# Recognizing a mixed nonpolar and charged surface with a helical minibinder

A surface that mixes nonpolar side chains with charges poses a double problem: a binder must cover the greasy parts closely without stranding the charges beside them. The target here was such a surface on 2-amino-4-hydroxy-6-hydroxymethyldihydropteridine pyrophosphokinase, a folate-pathway enzyme, from Acidobacteriota. All structures and binding outcomes were computational estimates, and none was measured.

Target sequence: MTLMQMDADNTLAYISLGSNLGDRAGNLLLAVRGLIEADLVVRRLSTIYETDPLDMDTDLKFLNMVAEVQVGGTSPTQLMARLLRIEYSLGRGEKHPGPKEPRTIDLDIIFFGSQVVNSDFVTIPHPRMHLRKFVLRPLAELVPNFVHPVLKTEIVELLAASEDTSAAHRWSPNVHAKGGTAAGAEG

Starting binder sequence: MEKLSAEEDVFLFLKKFRKLLRSKKKLTKKEFEDAIKEVKKHAPDDEEIYSDFLWILEEMKKDNLIKDE

Predicted structure:
Amino acid sequence: MTLMQMDADNTLAYISLGSNLGDRAGNLLLAVRGLIEADLVVRRLSTIYETDPLDMDTDLKFLNMVAEVQVGGTSPTQLMARLLRIEYSLGRGEKHPGPKEPRTIDLDIIFFGSQVVNSDFVTIPHPRMHLRKFVLRPLAELVPNFVHPVLKTEIVELLAASEDTSAAHRWSPNVHAKGGTAAGAEG
Amino acid sequence: MEKLSAEEDVFLFLKKFRKLLRSKKKLTKKEFEDAIKEVKKHAPDDEEIYSDFLWILEEMKKDNLIKDE
Repeated sequence: MTLMQMDADNTLAYISLGSNLGDRAGNLLLAVRGLIEADLVVRRLSTIYETDPLDMDTDLKFLNMVAEVQVGGTSPTQLMARLLRIEYSLGRGEKHPGPKEPRTIDLDIIFFGSQVVNSDFVTIPHPRMHLRKFVLRPLAELVPNFVHPVLKTEIVELLAASEDTSAAHRWSPNVHAKGGTAAGAEG
Repeated sequence: MEKLSAEEDVFLFLKKFRKLLRSKKKLTKKEFEDAIKEVKKHAPDDEEIYSDFLWILEEMKKDNLIKDE
């Protein structure tokens, strides 16, 4: 009864946010504002991580974070469409010259409650989240003991077992002023 | 070729649409018209999906992301 009462009031989704173009932290904040304007209840945000680009034609580093949102009656497909609208809206403001375009904002659904959705439009849980430190680190801040509904493994265990050797460090504005302090900084 | 279920048609369209949006490539006029048609065909049961996709398509038009030919 009591435990069911809490679950009956919310479905929580976890959204990965990333930016490697322009004012990266500002773009993350604008995306969070977009979620709020879409009538999603943003419950928690992870810290921001600076991460190496994966499979990109650029050396531009990403800033990444995860948002925990309460979706109400919104379906996974509805949520994905709304995220695409936010991506398009924010991407209009900046244009990268040249033949390959970095991303102003990249929004992906990691989890939608414990649902497993396998469609061509959206796959939930995100099919590569367990391979990516830039997803697992911020996610573990929010829900370290959440059990992945397909892999049957806690997030903290997925992070510990990850073979992703890419850099993923906590980011703050003051860390990047001058003199970059990569070595030994933990965040 | 022609025997896809309505559900399979929706999923194939959404996959193409998602890919086109993230590539930021211009659409041909036919691709744009086909996308509008597909959104309207499959959105009557879910106005939020319809509204979001249609909004994106109309803004692409305003942004000159639809080819003249």

The binder had 69 residues, so every residue numbered above 69 belongs to the target, and those named with lower numbers belong to the binder. The site centered on a target helix carrying A81, L84 and Y88 among the charged R82, R85 and E87, with D108 on a strand and R92, D120 and F121 in loops. The binder's third helix lay along that helix, while its first reached toward F121 and the acidic residues. A script chose the substitutions, applying each set to the running best.

## Trial 1: I to T at position 56

The I to T variant was predicted to be affinity-lowering and was set aside. In the binder's third helix, I56 had rested against the target's L84, R85 and Y88, whereas the variant could not be placed with confidence. Threonine is smaller and carries a hydroxyl, which probably suited this largely nonpolar seat less well.

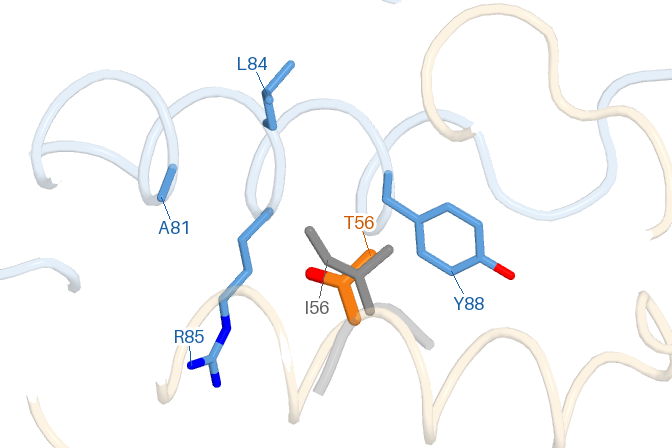
I to T at position 56 near target L84, R85 and Y88, with the old side chain gray, the new one orange and target residues blue. Each close-up shows one of several predicted models, with close polar atoms joined by dashes; some don't hold up in repeat predictions, and the text doesn't count them.

## Trial 2: F to L at position 11, R to K at 18, R to E at 22, D to E at 63

This variant was predicted to bind more loosely and was dropped. No reliable pose emerged. Previously F11 had touched the target's S119, R18 had paired with D108, R22 with E87 and D108, and D63 with R92. Placing glutamate at 22 among acidic partners was a plausible liability, though it was not tested alone.

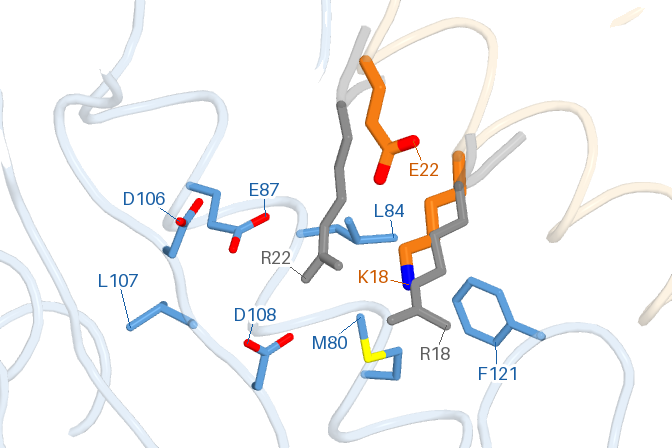
R to K at position 18 and R to E at 22, near target E87, D108 and F121.

## Trial 3: R to K at position 18

In the prediction, the lysine mutant looked like an improvement, and it became the running best. In the first helix, K18 retained arginine's packing on the target's L84 and F121 and its hydrogen bond to the F121 backbone, but gave up M80 and the salt bridge to D108. These contacts did not explain the gain, although they suggested that this salt bridge was dispensable.

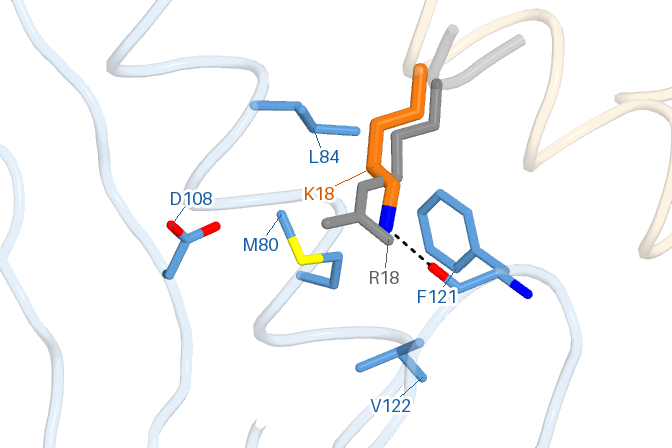
R to K at position 18, near target M80, L84, D108 and F121.

## Trial 4: F to H at position 11, R to Y at 22

Incorporating this pair was expected to reduce affinity, so it was not kept. H11 packed on the target's S119, which F11 had only grazed in the running best. Y22 lay against L84 and hydrogen-bonded to E87, but lacked arginine's salt bridges to E87 and D108 and its bond to the L107 backbone. The missing positive charge may have outweighed a new salt bridge between binder K15 and target D120.

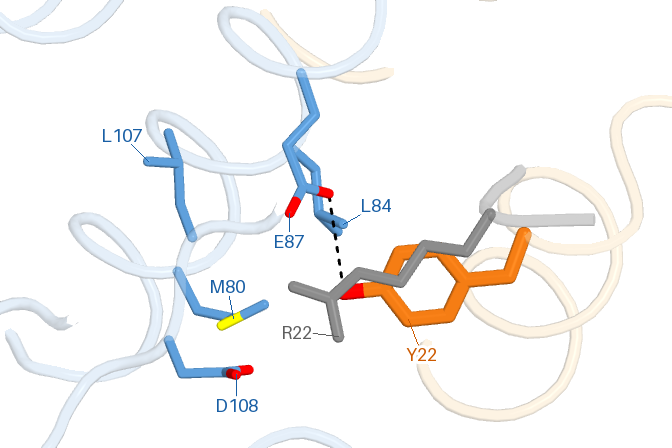
R to Y at position 22, near target L84, E87, L107 and D108.

## Trial 5: W to L at position 55

Relative to the running best, leucine at 55 made a far poorer predicted binder and was rejected. W55, in the third helix, had lain against the target's R85; without it, the binder's placement became uncertain. A broad indole can shelter an arginine side chain in a way that leucine presumably could not.

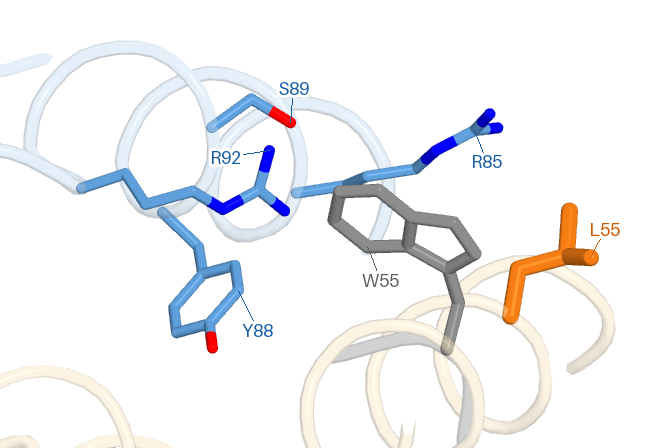
W to L at position 55, near target R85, Y88 and S89.

## Trial 6: I to A at position 49, D to K at 52, I to K at 56, E to N at 59

With these substitutions, the complex was predicted to form far less readily, and the running best stood. No dependable pose was found. The third helix had offered I49 to the target's T77 and Q78, D52 to R82 and R85, I56 to L84 and Y88, and E59 to R92. Removing acids and adding lysines opposite arginines probably created repulsion, but lost packing could also have contributed.

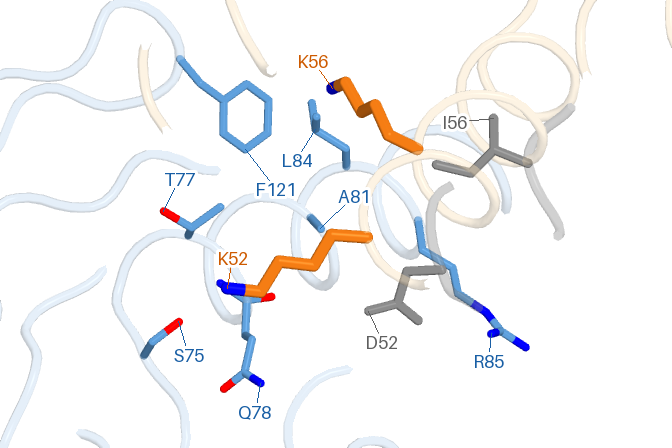
D to K at position 52 and I to K at 56, with the variant laid onto the earlier pose near target A81, L84 and R85.

## Trial 7: L to V at position 12, L to D at 14, E to Y at 48, I to W at 56

This variant was classed by the prediction as strongly affinity-lowering and was discarded. It had no trustworthy pose. L12 had contacted the target's D120, L14 had covered F121, and E48 had only brushed Q78 and R82. Aspartate against an aromatic ring and bulky tryptophan in the seat of I56 were both plausible causes.

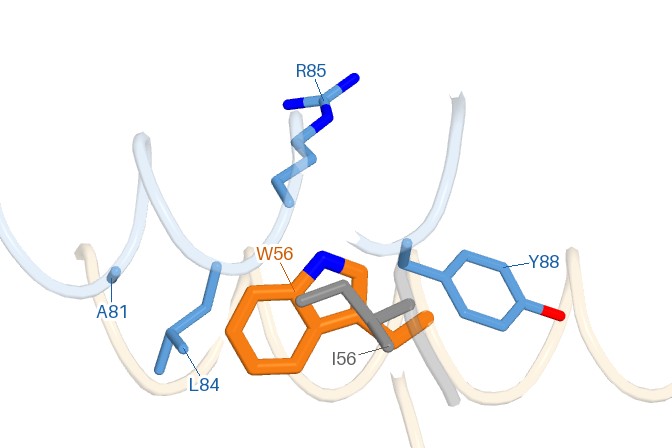
I to W at position 56, near target A81, L84, R85 and Y88.

## Trial 8: K to G at position 24, I to F at 56

The double mutant was predicted to bind much more loosely and was not retained. Loop residue K24 had skimmed the target's G91, P102 and T104, and glycine made no lasting contact. F56 met the same L84, R85 and Y88 as isoleucine, so the contacts alone left the loss unexplained. The ring may have fitted poorly, or glycine may have loosened the loop.

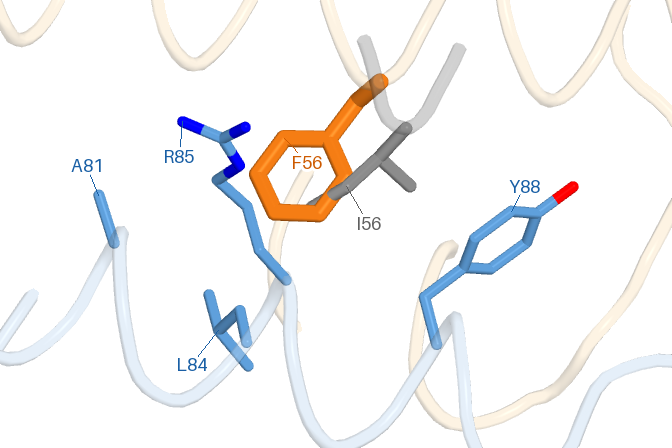
I to F at position 56, near target L84, R85 and Y88.

## Trial 9: L to I at position 12, I to V at 49

This mutant looked like a large improvement in the model and became the running best. V49, in the third helix, kept the target's T77 and Q78 and added A81, while I12 lost leucine's contact with D120. Elsewhere, binder K15 formed a salt bridge with D120 and binder R22 settled against L84. The smaller valine may have let the helix seat more closely, but neither substitution was tested separately.

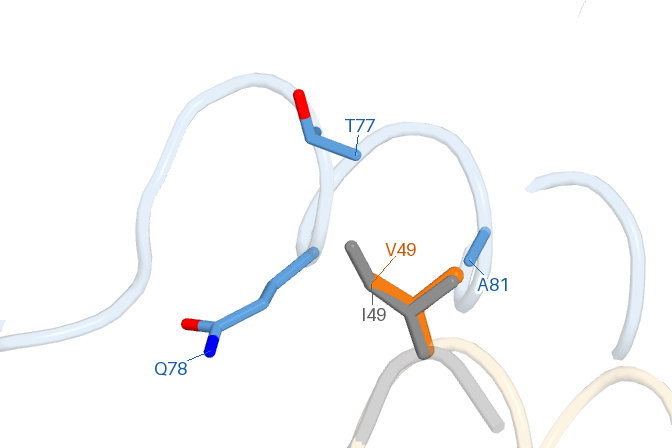
I to V at position 49, near target T77, Q78 and A81.

## Trial 10: L to G at position 14, E to D at 48

Incorporating these substitutions reduced the predicted affinity, and they were dropped. G14 exchanged leucine's packing on the target's F121 for a backbone hydrogen bond with D120. The shorter D48 still touched Q78 but no longer hydrogen-bonded to it. The pose shifted: binder K18 gained a salt bridge to D108 but lost M80 and the F121 backbone, and binder R22 approached the like-charged R103. The new polar contacts apparently did not compensate.

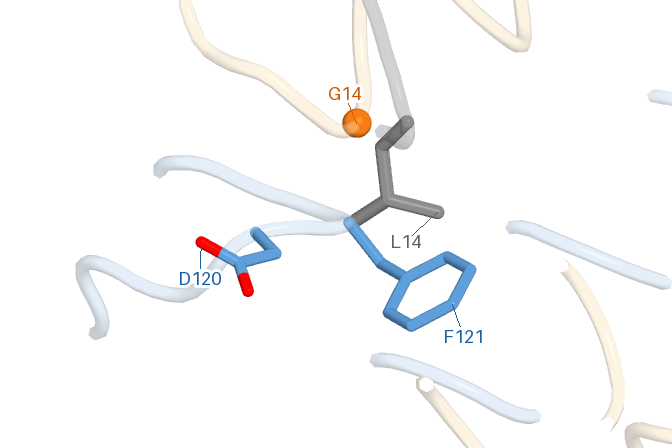
L to G at position 14 near target D120 and F121, with the old binder laid onto the new pose.

## Trial 11: L to E at position 14, K to R at 18

Against the running best, this pair gave a much poorer predicted binder and was rejected. In a shifted pose, E14 packed on the target's M80, F121 and V122 but brought its negative charge near D108. R18 left F121 for E87, D108 and the L107 backbone, while binder K15 and R22 neared target R128 and R103. Like-charge repulsion may have cancelled the benefit of the new salt bridges.

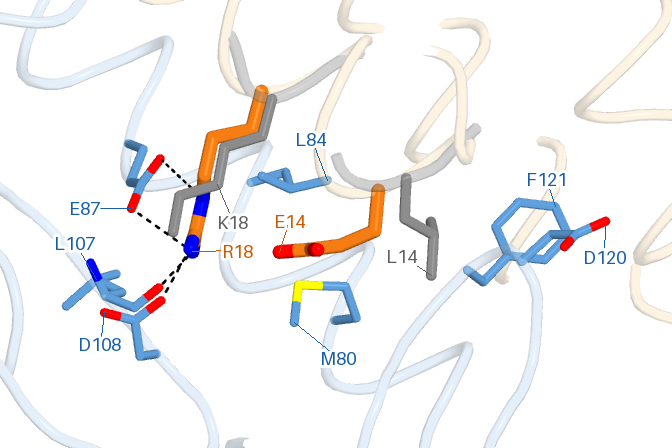
L to E at position 14 and K to R at 18 near target E87, D108 and F121, with the old binder laid onto the new pose.

## Trial 12: R to Q at position 22, E to L at 48, V to A at 49, D to N at 63

Once these substitutions were made, the complex was expected to form much less readily, and none was kept. The binder could not be positioned reliably. The changes removed the charges that paired R22 with the target's E87 and D108 and D63 with R92, took away the group through which E48 bonded to Q78, and trimmed the side chain facing A81. Their individual costs could not be separated.

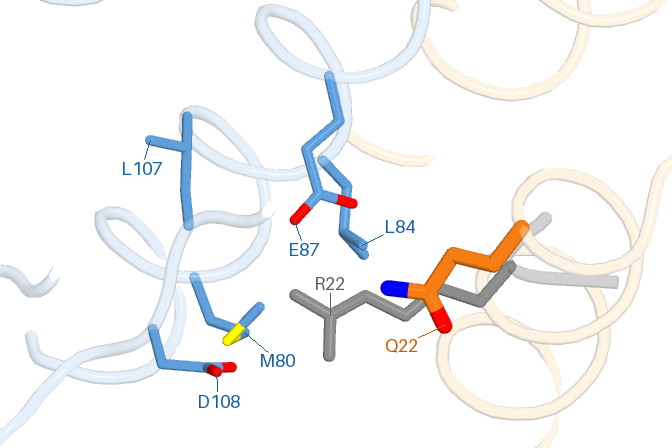
R to Q at position 22, with the variant laid onto the earlier pose near target E87, L107 and D108.

## Trial 13: L to G at position 14

Glycine alone was computed to be affinity-lowering, so leucine stayed. G14 scarcely reached the target's F121, and the pose moved, bringing binder F13 onto that ring. As in trial 10, binder K18 gained D108 but lost M80 and the F121 backbone. Leucine thus seemed to hold the first helix in register, though glycine's weak helix propensity may also have mattered.

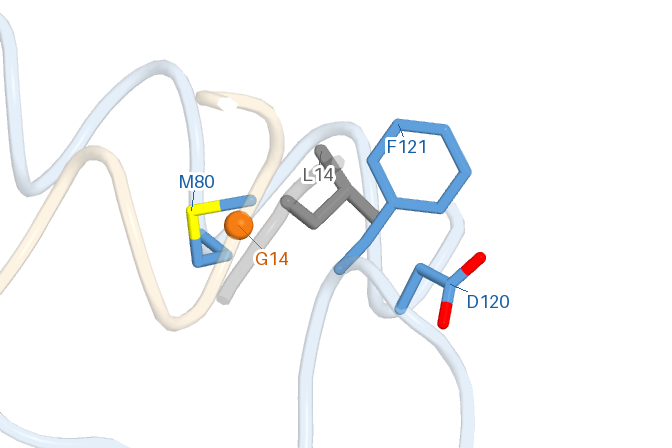
L to G at position 14 near target M80, D120 and F121, with the old binder laid onto the new pose.

## Trial 14: D to Q at position 9, F to Q at 11, K to A at 15, L to V at 21

This variant was predicted to bind more tightly and became the running best. All the changes lay in the first helix. Position 9 had no stable target contact before or after, Q11 only grazed the target's S119, A15 touched D120 without lysine's salt bridge, and V21 withdrew from L84. The contacts offered no explanation for the gain, but implied that the lost interactions were not essential.

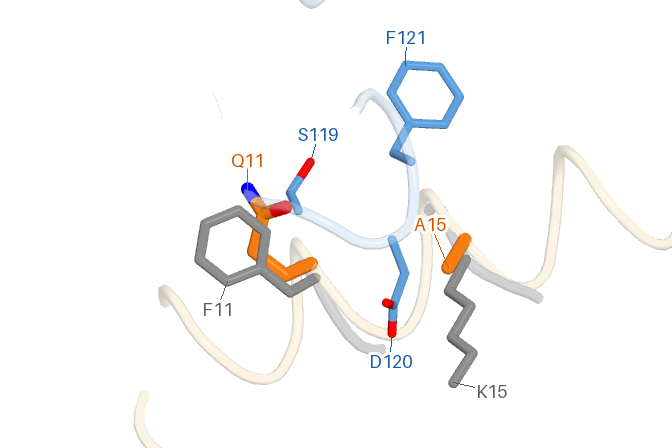
K to A at position 15 and F to Q at 11, near target S119, D120 and F121.

## Trial 15: R to K at position 22, S to F at 23, D to N at 52, L to M at 65

This mutant looked like a wash in the prediction, and the running best was unchanged. K22 preserved contact with the target's L84 and E87 and added D108 and the L107 backbone. F23 packed on P99, where serine had only brushed P97. N52 replaced salt bridges to R82 and R85 with a hydrogen bond to R85, while binder E48 took up R82. M65 eased away from Y88. Gains and losses may have balanced.

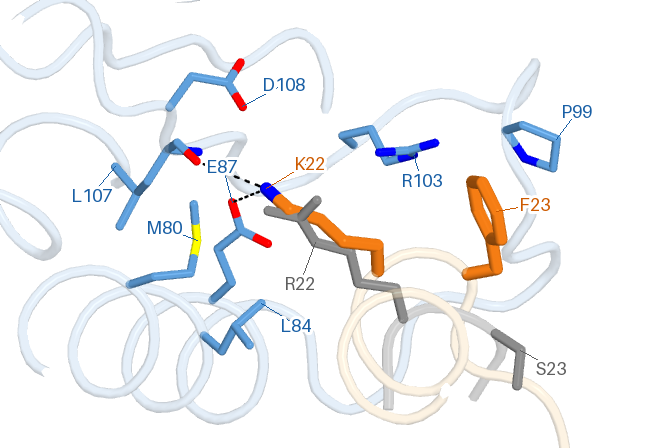
R to K at position 22 and S to F at 23, near target E87, P99 and D108.

## Trial 16: R to K at position 22, D to L at 63

Incorporating this pair was predicted to reduce affinity sharply, and it was discarded. No credible pose remained. R22 had met the target's L84 and E87, while D63 had hydrogen-bonded to Y88 and paired with R92, polar interactions that leucine cannot make. Because K22 had been tolerated in trial 15, albeit with other changes, the loss of D63 was the likelier cause.

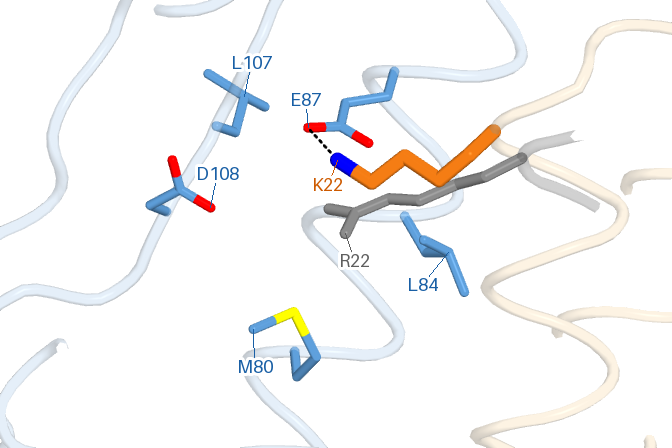
R to K at position 22, near target L84, E87 and D108.

## The final design

The best design was that of trial 14, which also carried the substitutions from trials 3 and 9. It was predicted to bind far better than the start, with a confidently modelled interface.

Final binder sequence: MEKLSAEEQVQIFLAKFKKLVRSKKKLTKKEFEDAIKEVKKHAPDDEEVYSDFLWILEEMKKDNLIKDE

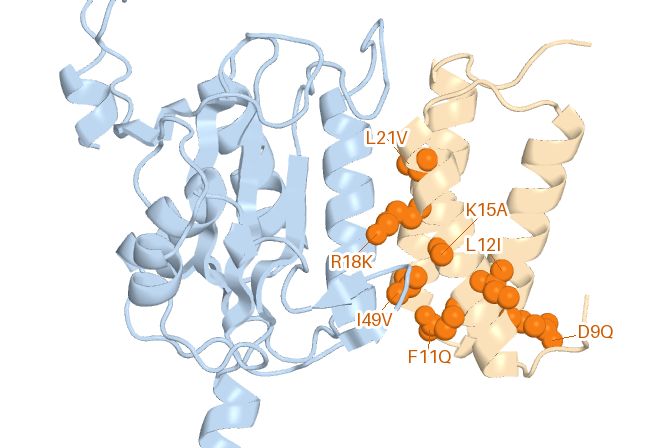
The final complex, with the target pale blue, the binder pale orange and the side chains that differ from the start as orange spheres.

## What the target wants from a binder

The predictions favored a closely fitted nonpolar core: binder L14 and F53 on the target's F121, I56 among L84, R85 and Y88, and W55 over R85, with M60 and L65 covering Y88. Valine at 49, beside T77, Q78 and A81, came with the largest gain, together with isoleucine at 12.

Around that core, they favored complementary charge. Lysine was preferred to arginine at binder position 18, where it reached the F121 backbone, and a positive residue at 22 suited E87. Acidic residues at 52, 59 and 63 faced the target's R82, R85 and R92, although asparagine at 52 was tolerated in one combination. D46 and E48 supplied hydrogen bonds to Q78.

The predictions disfavored glycine at 14, leucine at 55 and threonine at 56 as single substitutions. On the weaker evidence of combined changes, they also argued against acids at 14, lysine or aromatic rings at 56, and loss of charge at 22 or 63. Extra salt bridges alone did not signal a better design.